A Nanobody on a Phosphocarrier Protein: Reading an Interface One Change at a Time

A histidine in a strand stands out on this patch of the target, surrounded mostly by small, greasy or modestly polar neighbors. The target is an HPr family phosphocarrier protein from Nocardioides; HPr proteins are best known for relaying phosphate in bacterial sugar uptake. The binder is a nanobody, a single antibody domain that reaches its target mainly through three loops, CDR1, CDR2 and CDR3.

Target sequence: MTPKRSALGEPEPEPDEPGPSDQGGSASPTHASVTLTLINPTGLHARPAAQLATALGQLDAEVVVAANGRTADGASSLELLTLGTEQGSEITVSASGPDAQRAVDTARTLVEDGFGELEQDQPAT

Starting nanobody sequence: QVQLQESGGGLVQPGGSLRLSCAASGDIDGILAVGWYRQAPGHQRELVAVKLAGFSADYTESVKGRFTISRDNARKMVYLQMNSLKPEDTAVYYCNAEKVVYSGGRNTLVDYWGQGTQVTVSS

Computed backbone of the complex, before any changes:
């Protein structure tokens, strides 16, 4: 469809997502967010919190993590511990900067991997 | 619920300045980020500036050094100071607030938008 020709005057309004993720190719977004559910037994306890904070702290992005009505700097394992999450808790990751999308993708990957706390199917012999 | 109302748009000559305002009302607890977006005719809406709670502001590359987002917490206002305006800055500018609502053990991410204010930089 040709751009924004309103036969009846309706460009698509945004429902409740932030700006379009269509970056026209290679332009990096400066903001990204996602809500994830923790699947690992300990949630963001000491080791998972350290894993997340270390991974996010290496990126060129600022990250806020929200859970249980609290917020934390995603690059601070100590602040992440204050969220009080457990298995099944929802966290929202909101990031800005050149690596904002990478920050969200990193958090998603770590959460989906259960921070390495999920049962292994290859026991040591 | 949060309600956002922008103001301060208008016509300006290239090289001029404008200051956009965004007044927030309602329950503003849980806001993670505030920002400004813009949409020009024939283009998709793009992020201009964002400020995460607890962090410095960040800007899309085309406006760095020219635009500044700021807050006045006493008045619950967010501003966008736009200097050295160019014709390509012509767009409708939208204020955005990203809020997390924690209820019933769930995190619900909600974006609130103003109605937009037109900025036109005539050449």
């Amino acid at each position: 469809m040709t751009p924004k020709r309103s036969a009846l005057g309706e460009p698509e309004p945004e429902p409740d997502e932030p700006g379009p993720s269509d970056q026209g190719g290679s332009a990096s977004p400066t903001h990204a967010s996602v809500t994830l559910t923790l699947i690992n037994p300990t949630g963001l306890h000491a080791r998972p919190a350290a894993q997340l904070a270390t991974a996010l702290g290496q990126l060129d992005a600022e990250v806020v993590v929200a859970a249980n009505g609290r917020t934390a700097d995603g690059a601070s394992s100590l602040e992440l511990l204050t969220l009080g999450t457990e298995q099944g808790s929802e966290i929202t990751v909101s990031a800005s900067g050149p690596d904002a999308q990478r920050a969200v993708d990193t958090a998603r990957t770590l959460v989906e991997d259960g921070f390495g706390e999920l049962e292994q199917d290859q026991p040591a012999t | 619920q949060v309600q956002l109302q922008e103001s301060g748009g208008g016509l300006v000559q290239p090289g001029g300045s404008l200051r956009l305002s965004c007044a927030a009302s309602g329950d503003i607890d849980g806001i993670l980020a505030v920002g400004w977006y813009r949409q020009a005719p024939g283009h998709q809406r793009e992020l201009v500036a964002v400020k995460l709670a607890g962090f410095s502001a960040d800007y899309t590359e085309s406006v760095k050094g020219r635009f500044t987002i700021s807050r006045d917490n006493a008045r619950k206002m967010v501003y966008l100071q736009m200097n050295s305006l160019k014709p390509e800055d012509t767009a409708v500018y939208y204020c955005n607030a990203e809020k997390v609502v924690y209820s019933g053990g769930r995190n619900t991410l909600v974006d609130y938008w103003g109605q937009g204010t037109q900025v036109t930089v005539s050449s």

Residues are numbered sequentially along each chain, not by an antibody scheme. The histidine is H31. In the starting model, the binder's E98 hydrogen-bonds to target residues H31, S33 and S94, while its V50 and L47 sit against H31. Around this lie two greasier areas: binder L32 rests on target A66, and binder L52 and F55 cover target V63 and V64. At another edge, binder R106 forms a salt bridge with target E90.

The structures are computed, and the binding changes reflect how a structure prediction model rates each variant's interface; nothing here is measured, and whether any of these designs really binds is unknown. Each round starts from the working design, which is replaced only when a variant is predicted to do better.

Q: E98 sits in CDR3. What happens with E98R, which swaps a negative side chain for a longer, positive one?

A: E98R is predicted to destabilize the complex by a large margin, so the working design keeps E98. The glutamate hydrogen-bonds to H31, S33 and S94 on the target; the arginine has no placement the model can trust. A likely reason is the reversed charge, which removes the acidic group that those three polar residues were engaging.

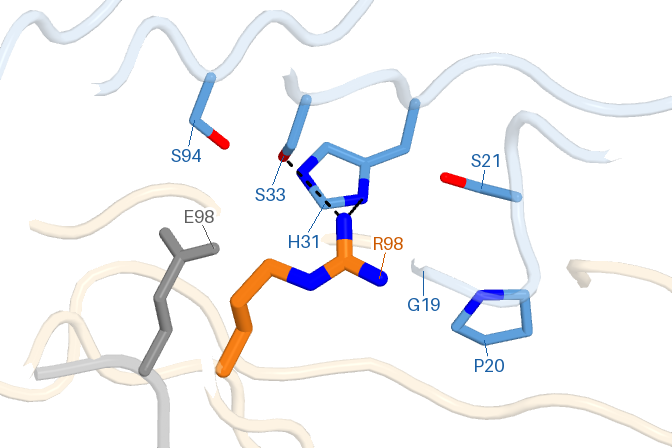
E98R in close-up, with the old side chain in gray, the new one in orange and target residues, including H31, S33 and S94, in blue. Each close-up shows one of several predicted models, with close polar atoms joined by dashes; some don't hold up in repeat predictions, and the text doesn't count them.

Q: L32 is in CDR1. How does the interface respond to L32Y, an aromatic ring with a hydroxyl in place of a compact greasy side chain?

A: A large predicted loss follows, and L32 stays. Leucine nestles against target A66, a small nonpolar residue, whereas the model cannot settle on a position for the tyrosine. The added bulk and polarity may suit this spot poorly, though an unsettled pose cannot show exactly how.

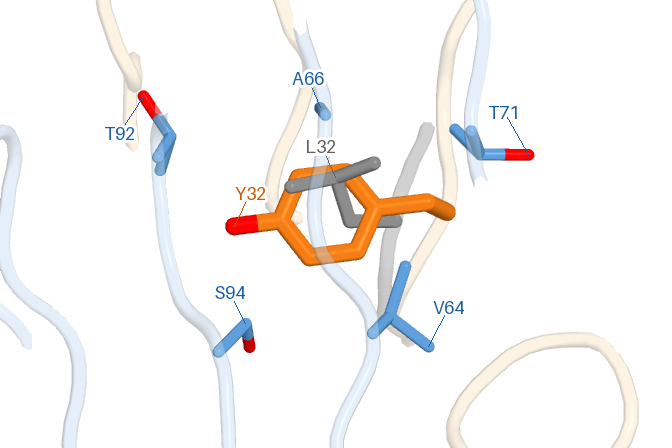
L32Y in close-up, with target residues A66, T71 and S94 among those drawn.

Q: D58 is in CDR2. What does D58N do, given that it removes a negative charge but keeps a similar size and a polar tip?

A: D58N is predicted to strengthen binding greatly, and N58 joins the working design. The aspartate's side chain hydrogen-bonds to the backbone of target G97. The asparagine instead hydrogen-bonds to S96 and rests on S96 and G97, with the whole pose shifting a little. Losing the charge while staying polar probably helps here.

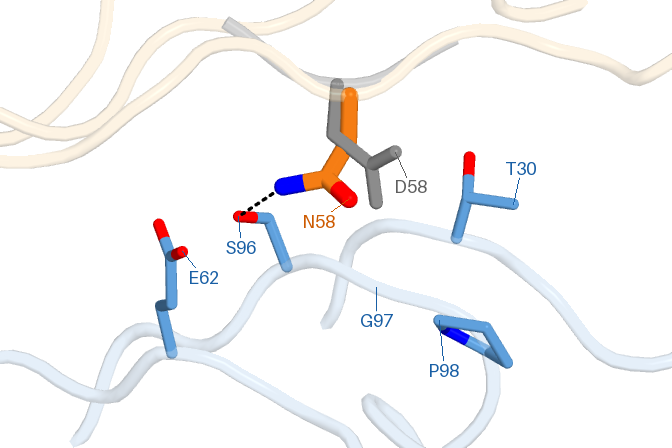
D58N in close-up, with target residues S96, G97 and P98 among those drawn.

Q: The same CDR2 position can be tested with a large aromatic. What does N58Y do?

A: N58Y is predicted to weaken binding, and the working design keeps N58. Tyrosine reaches a wider set of target residues, lying against T30, G97 and P98, but the hydrogen bond to S96 disappears and the pose moves. The extra aromatic surface apparently does not make up for that lost polar contact.

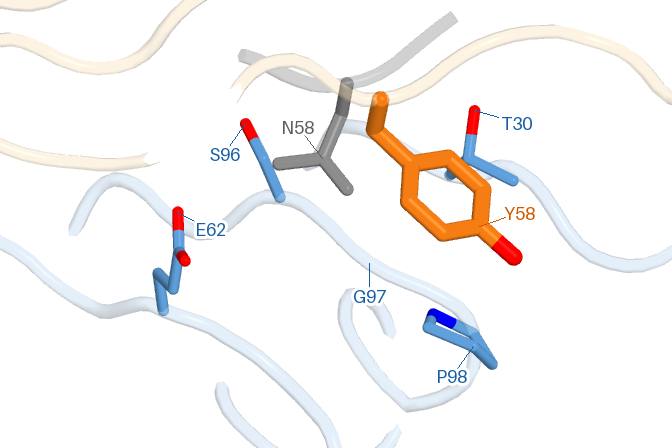
N58Y in close-up, with target residues T30, S96, G97 and P98 among those drawn.

Q: Back in CDR1, what does L32W do, with the largest side chain of all at position 32?

A: The complex is predicted to be strongly destabilized, so L32 remains. In the working design this leucine touches both A66 and S94 on the target; the tryptophan, like the tyrosine before it, has no reliable placement. Size is the plainest suspect, since both aromatics are much bulkier than leucine.

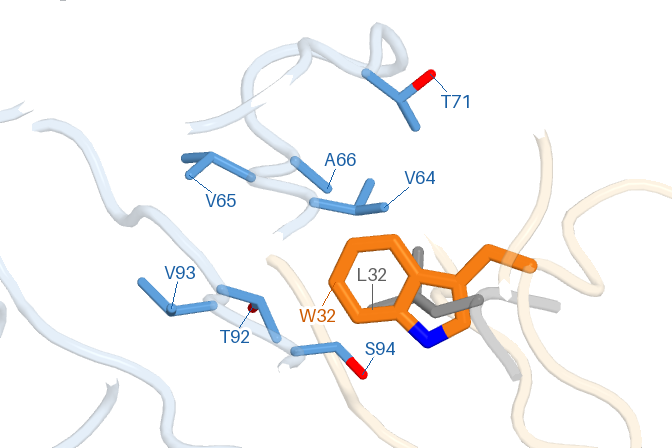
L32W in close-up, with target residues A66, T71 and S94 among those drawn.

Q: F55 lies in CDR2. What does F55L do, trading an aromatic ring for a smaller, still greasy side chain?

A: F55L brings a predicted gain, and L55 is carried forward. The residue-level contacts do not explain it: phenylalanine and leucine both lie against target E62, V63, V64 and D73. The pose shifts, and the neighboring binder residue S56 now also meets E62. Perhaps the smaller side chain simply fits more comfortably.

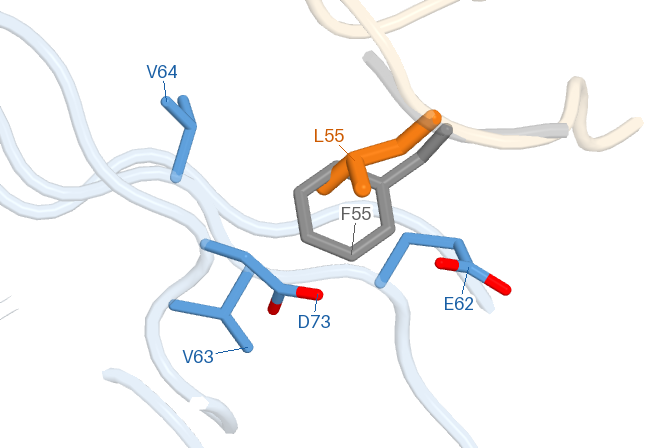
F55L in close-up, with target residues E62, V63, V64 and D73.

Q: Four changes come together in this round: L32F in CDR1, L52M and S56A in CDR2, and L109T in CDR3. What is their joint effect?

A: Together they are predicted to weaken binding severely, and none is kept. Before the changes, L32 touches A66 and S94, L52 covers a broad stretch from E62 to S96, S56 meets E62, and L109 lies on T92, all on the target. None of the four replacements gets a dependable position. The round cannot assign blame, although L32F adds another bulky ring where two have already fared badly.

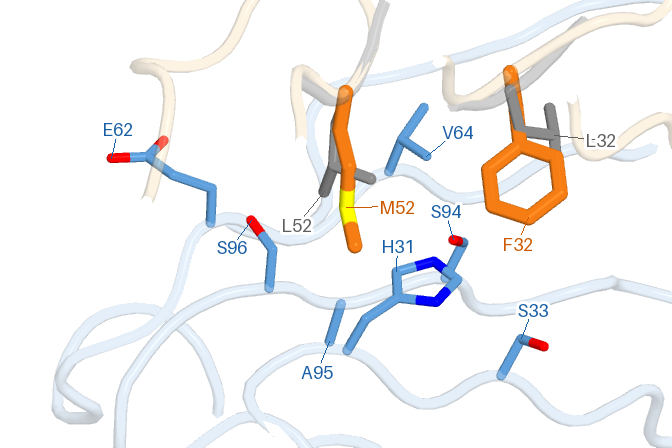
L52M and L32F in close-up, with target residues E62, V64, S94 and S96 among those drawn.

Q: G30, in CDR1, has no lasting contact with the target. What does G30N add?

A: G30N leaves predicted binding essentially unchanged, so the working design stays as it is. The new asparagine only grazes target G69, and the pose shifts slightly. Such a marginal contact would be expected to count for little.

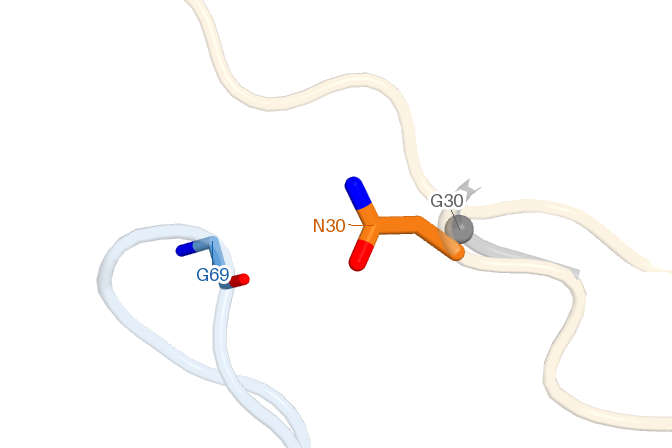
G30N in close-up, with target residue G69.

Q: Another group spans all three loops: L32T in CDR1, V50L in CDR2, and Y102G and N107I in CDR3. How does it fare?

A: The group is predicted to destabilize the complex heavily, and all four changes are dropped. V50L keeps its neighbors, H31 and S96. T32 makes only light contact with the target, and G102 loses the tyrosine's hydrogen bond to N68 along with its surface contacts there. I107 still bonds to E90 through its own backbone, but the asparagine side chain's bonds to T92 and to the backbone of A66 are gone. Lost polar contacts may contribute, but the changes cannot be separated.

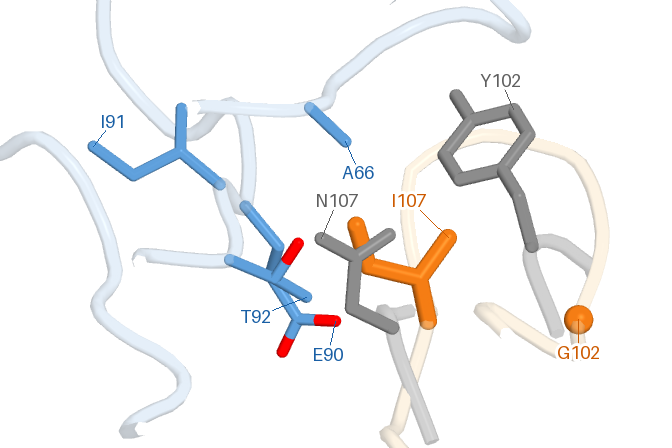
N107I and Y102G in close-up, with target residues A66, E90, I91 and T92.

Q: What happens when G30N in CDR1 is combined with A53V and S56G in CDR2 and L109I in CDR3?

A: This set is predicted to stabilize the complex, and all four changes enter the working design. V53 now lies on target T71, and I109 reaches S33 and V34 as well as T92. G56 gives up most of the contact with E62. Binder residue Y102 exchanges its hydrogen bond to N68 for one to the backbone of A67, and N107 loses its bond to the backbone of A66. Broader greasy contact from V53 and I109 is a plausible source of the gain, but neither is isolated; G30N alone made no real difference.

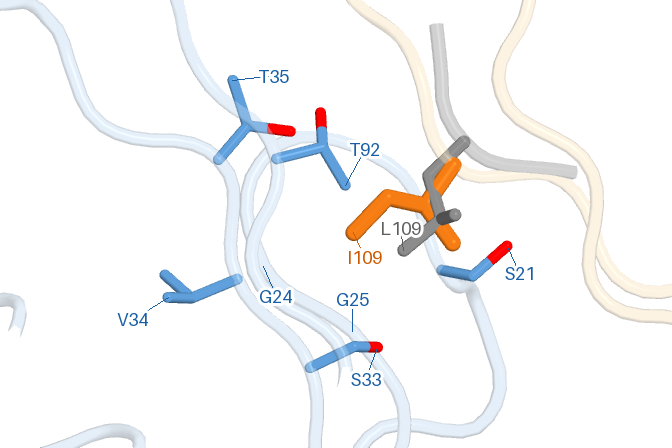
L109I in close-up, with target residues S33, V34, T35 and T92 among those drawn.

Q: Position 56 in CDR2 is now glycine. What does G56L do by restoring a side chain, this time a greasy one?

A: Predicted binding holds level, and G56 stays. Leucine does lie against target E62, which glycine only brushes, but binder N58 loses its hydrogen bond to the backbone of S96. One contact may offset the other; a greasy side chain against a charged glutamate is also an unremarkable match.

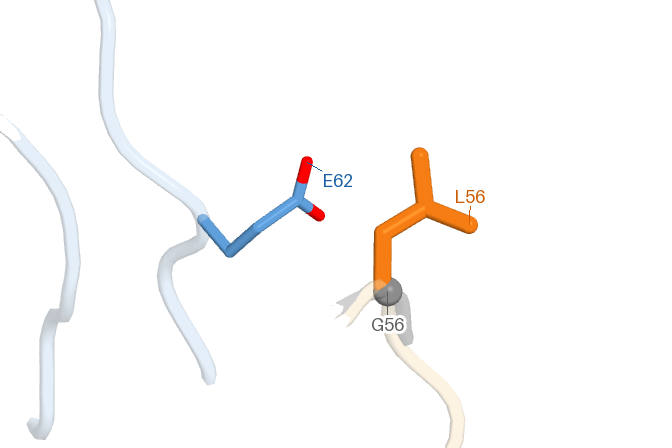
G56L in close-up, with target residue E62.

Q: The next group is L32I and A33V in CDR1 with E98L and I109P in CDR3. What do they do together?

A: A large predicted loss results, and the working design is untouched. I32 keeps A66 but not S94, while V33 gains a contact with H31. L98 has none of the glutamate's hydrogen bonds to H31, S33 and S94, and P109 grazes T35 instead of covering S33, V34 and T92. Removing the acid at 98 is a reasonable suspect, given how poorly E98R did, but the group does not prove it.

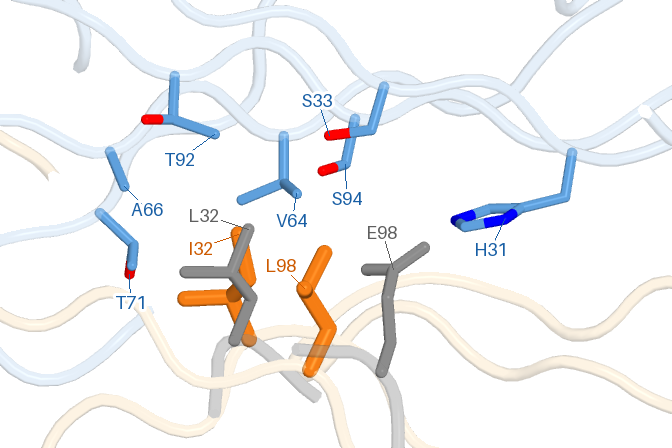
L32I and E98L in close-up, with target residues H31, S33, A66 and S94 among those drawn.

Q: G105 is in CDR3. What does G105K do, placing a long positive side chain close to target acids?

A: G105K is predicted to make little difference, so G105 stays. The lysine forms a salt bridge with target E86, hydrogen-bonds to the backbone of Q87 and touches G88 and S89. Elsewhere, L32 loses S94, V50 loses S96, and Y102 loses its bond to the backbone of A67. The new charge pairing is sensible chemistry, perhaps balanced by those losses.

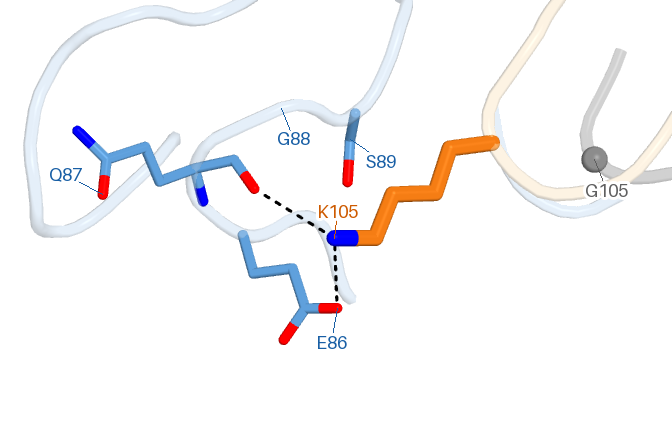
G105K in close-up, with target residues E86, Q87, G88 and S89.

Q: What is the combined effect of G56R in CDR2 with V101I, I109A and D111F in CDR3?

A: The combination is predicted to be neutral, and none of it is adopted. R56 gains a salt bridge with target E62, and F111 brushes H31 and S33. Against that, A109 makes only light contact where isoleucine covered S33, V34 and T92, and N58 and Y102 lose hydrogen bonds to the target's backbone. I101 remains without a lasting contact. Gains and losses may cancel, but the round cannot show which matter.

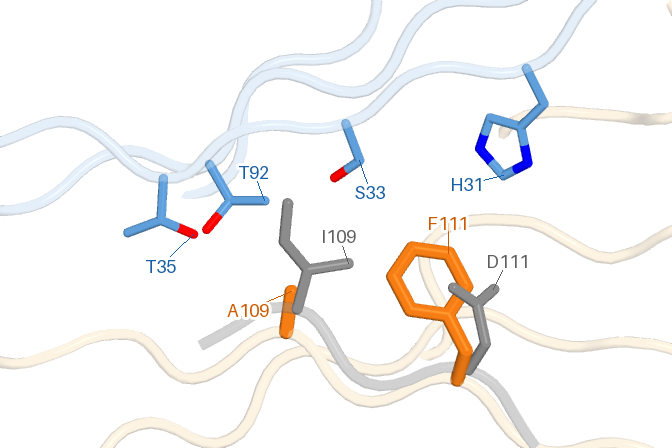
I109A and D111F in close-up, with target residues H31, S33, T35 and T92.

Q: L55 sits in CDR2. What does L55P do, with a smaller and more rigid residue?

A: L55P is predicted to weaken binding, and L55 is retained. Leucine covers E62, V63, V64 and D73 on the target; proline only skims E12, E14 and E62. The loss of greasy contact with the two valines is a likely contributor, alongside a shift in the pose.

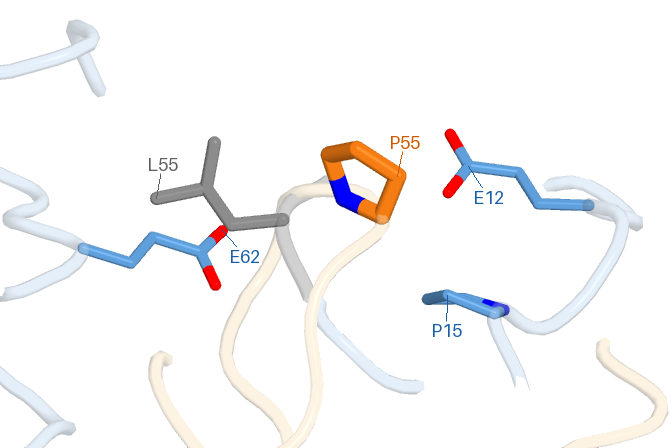
L55P in close-up, with target residues E12, P15 and E62.

The overall best is therefore the design carrying G30N, A53V, F55L, S56G, D58N and L109I, predicted to bind far better than the start.

Final nanobody sequence: QVQLQESGGGLVQPGGSLRLSCAASGDIDNILAVGWYRQAPGHQRELVAVKLVGLGANYTESVKGRFTISRDNARKMVYLQMNSLKPEDTAVYYCNAEKVVYSGGRNTIVDYWGQGTQVTVSS

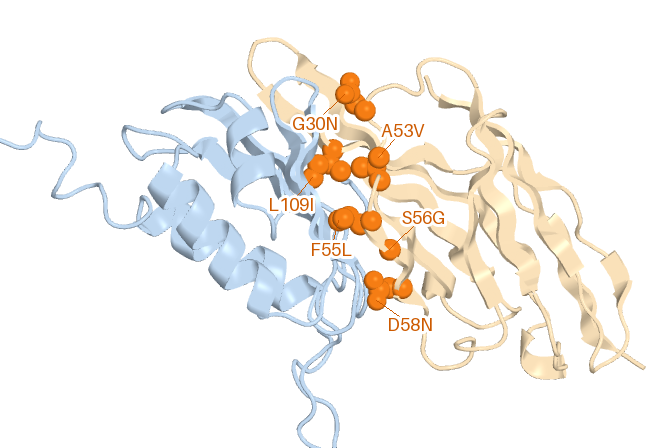
The whole final complex, with the target in pale blue, the binder in pale orange and the side chains that differ from the start as orange spheres.

What does this target want from a binder? The predictions favor an acid at 98, facing H31, S33 and S94: arginine there fails alone, and leucine fails within a group. They favor leucine at 32, beside A66 and S94. Tyrosine and tryptophan do badly on their own, while phenylalanine, threonine and isoleucine appear only in losing groups.

At 58, a neutral, polar asparagine near S96 and G97 is favored over both a charged aspartate and a bulky tyrosine. At 55, leucine over V63 and V64 is favored over phenylalanine and proline. Isoleucine at 109 arrives with a successful group, but alanine there sits in a neutral one, so its own value is uncertain. L52, Y102 and N107 make many contacts in the final model, yet are changed only within losing groups; keeping them is cautious rather than proven. R106, paired with E90, is never tested.

Positions 30 and 105 look tolerant, and 56 probably does too. The lesson from G105K is that a new salt bridge at the edge need not improve predicted binding. What the predictions favor avoiding is a large aromatic at 32 or 58, a positive charge at 98, and any trade of established contacts for new ones merely because the new ones look attractive.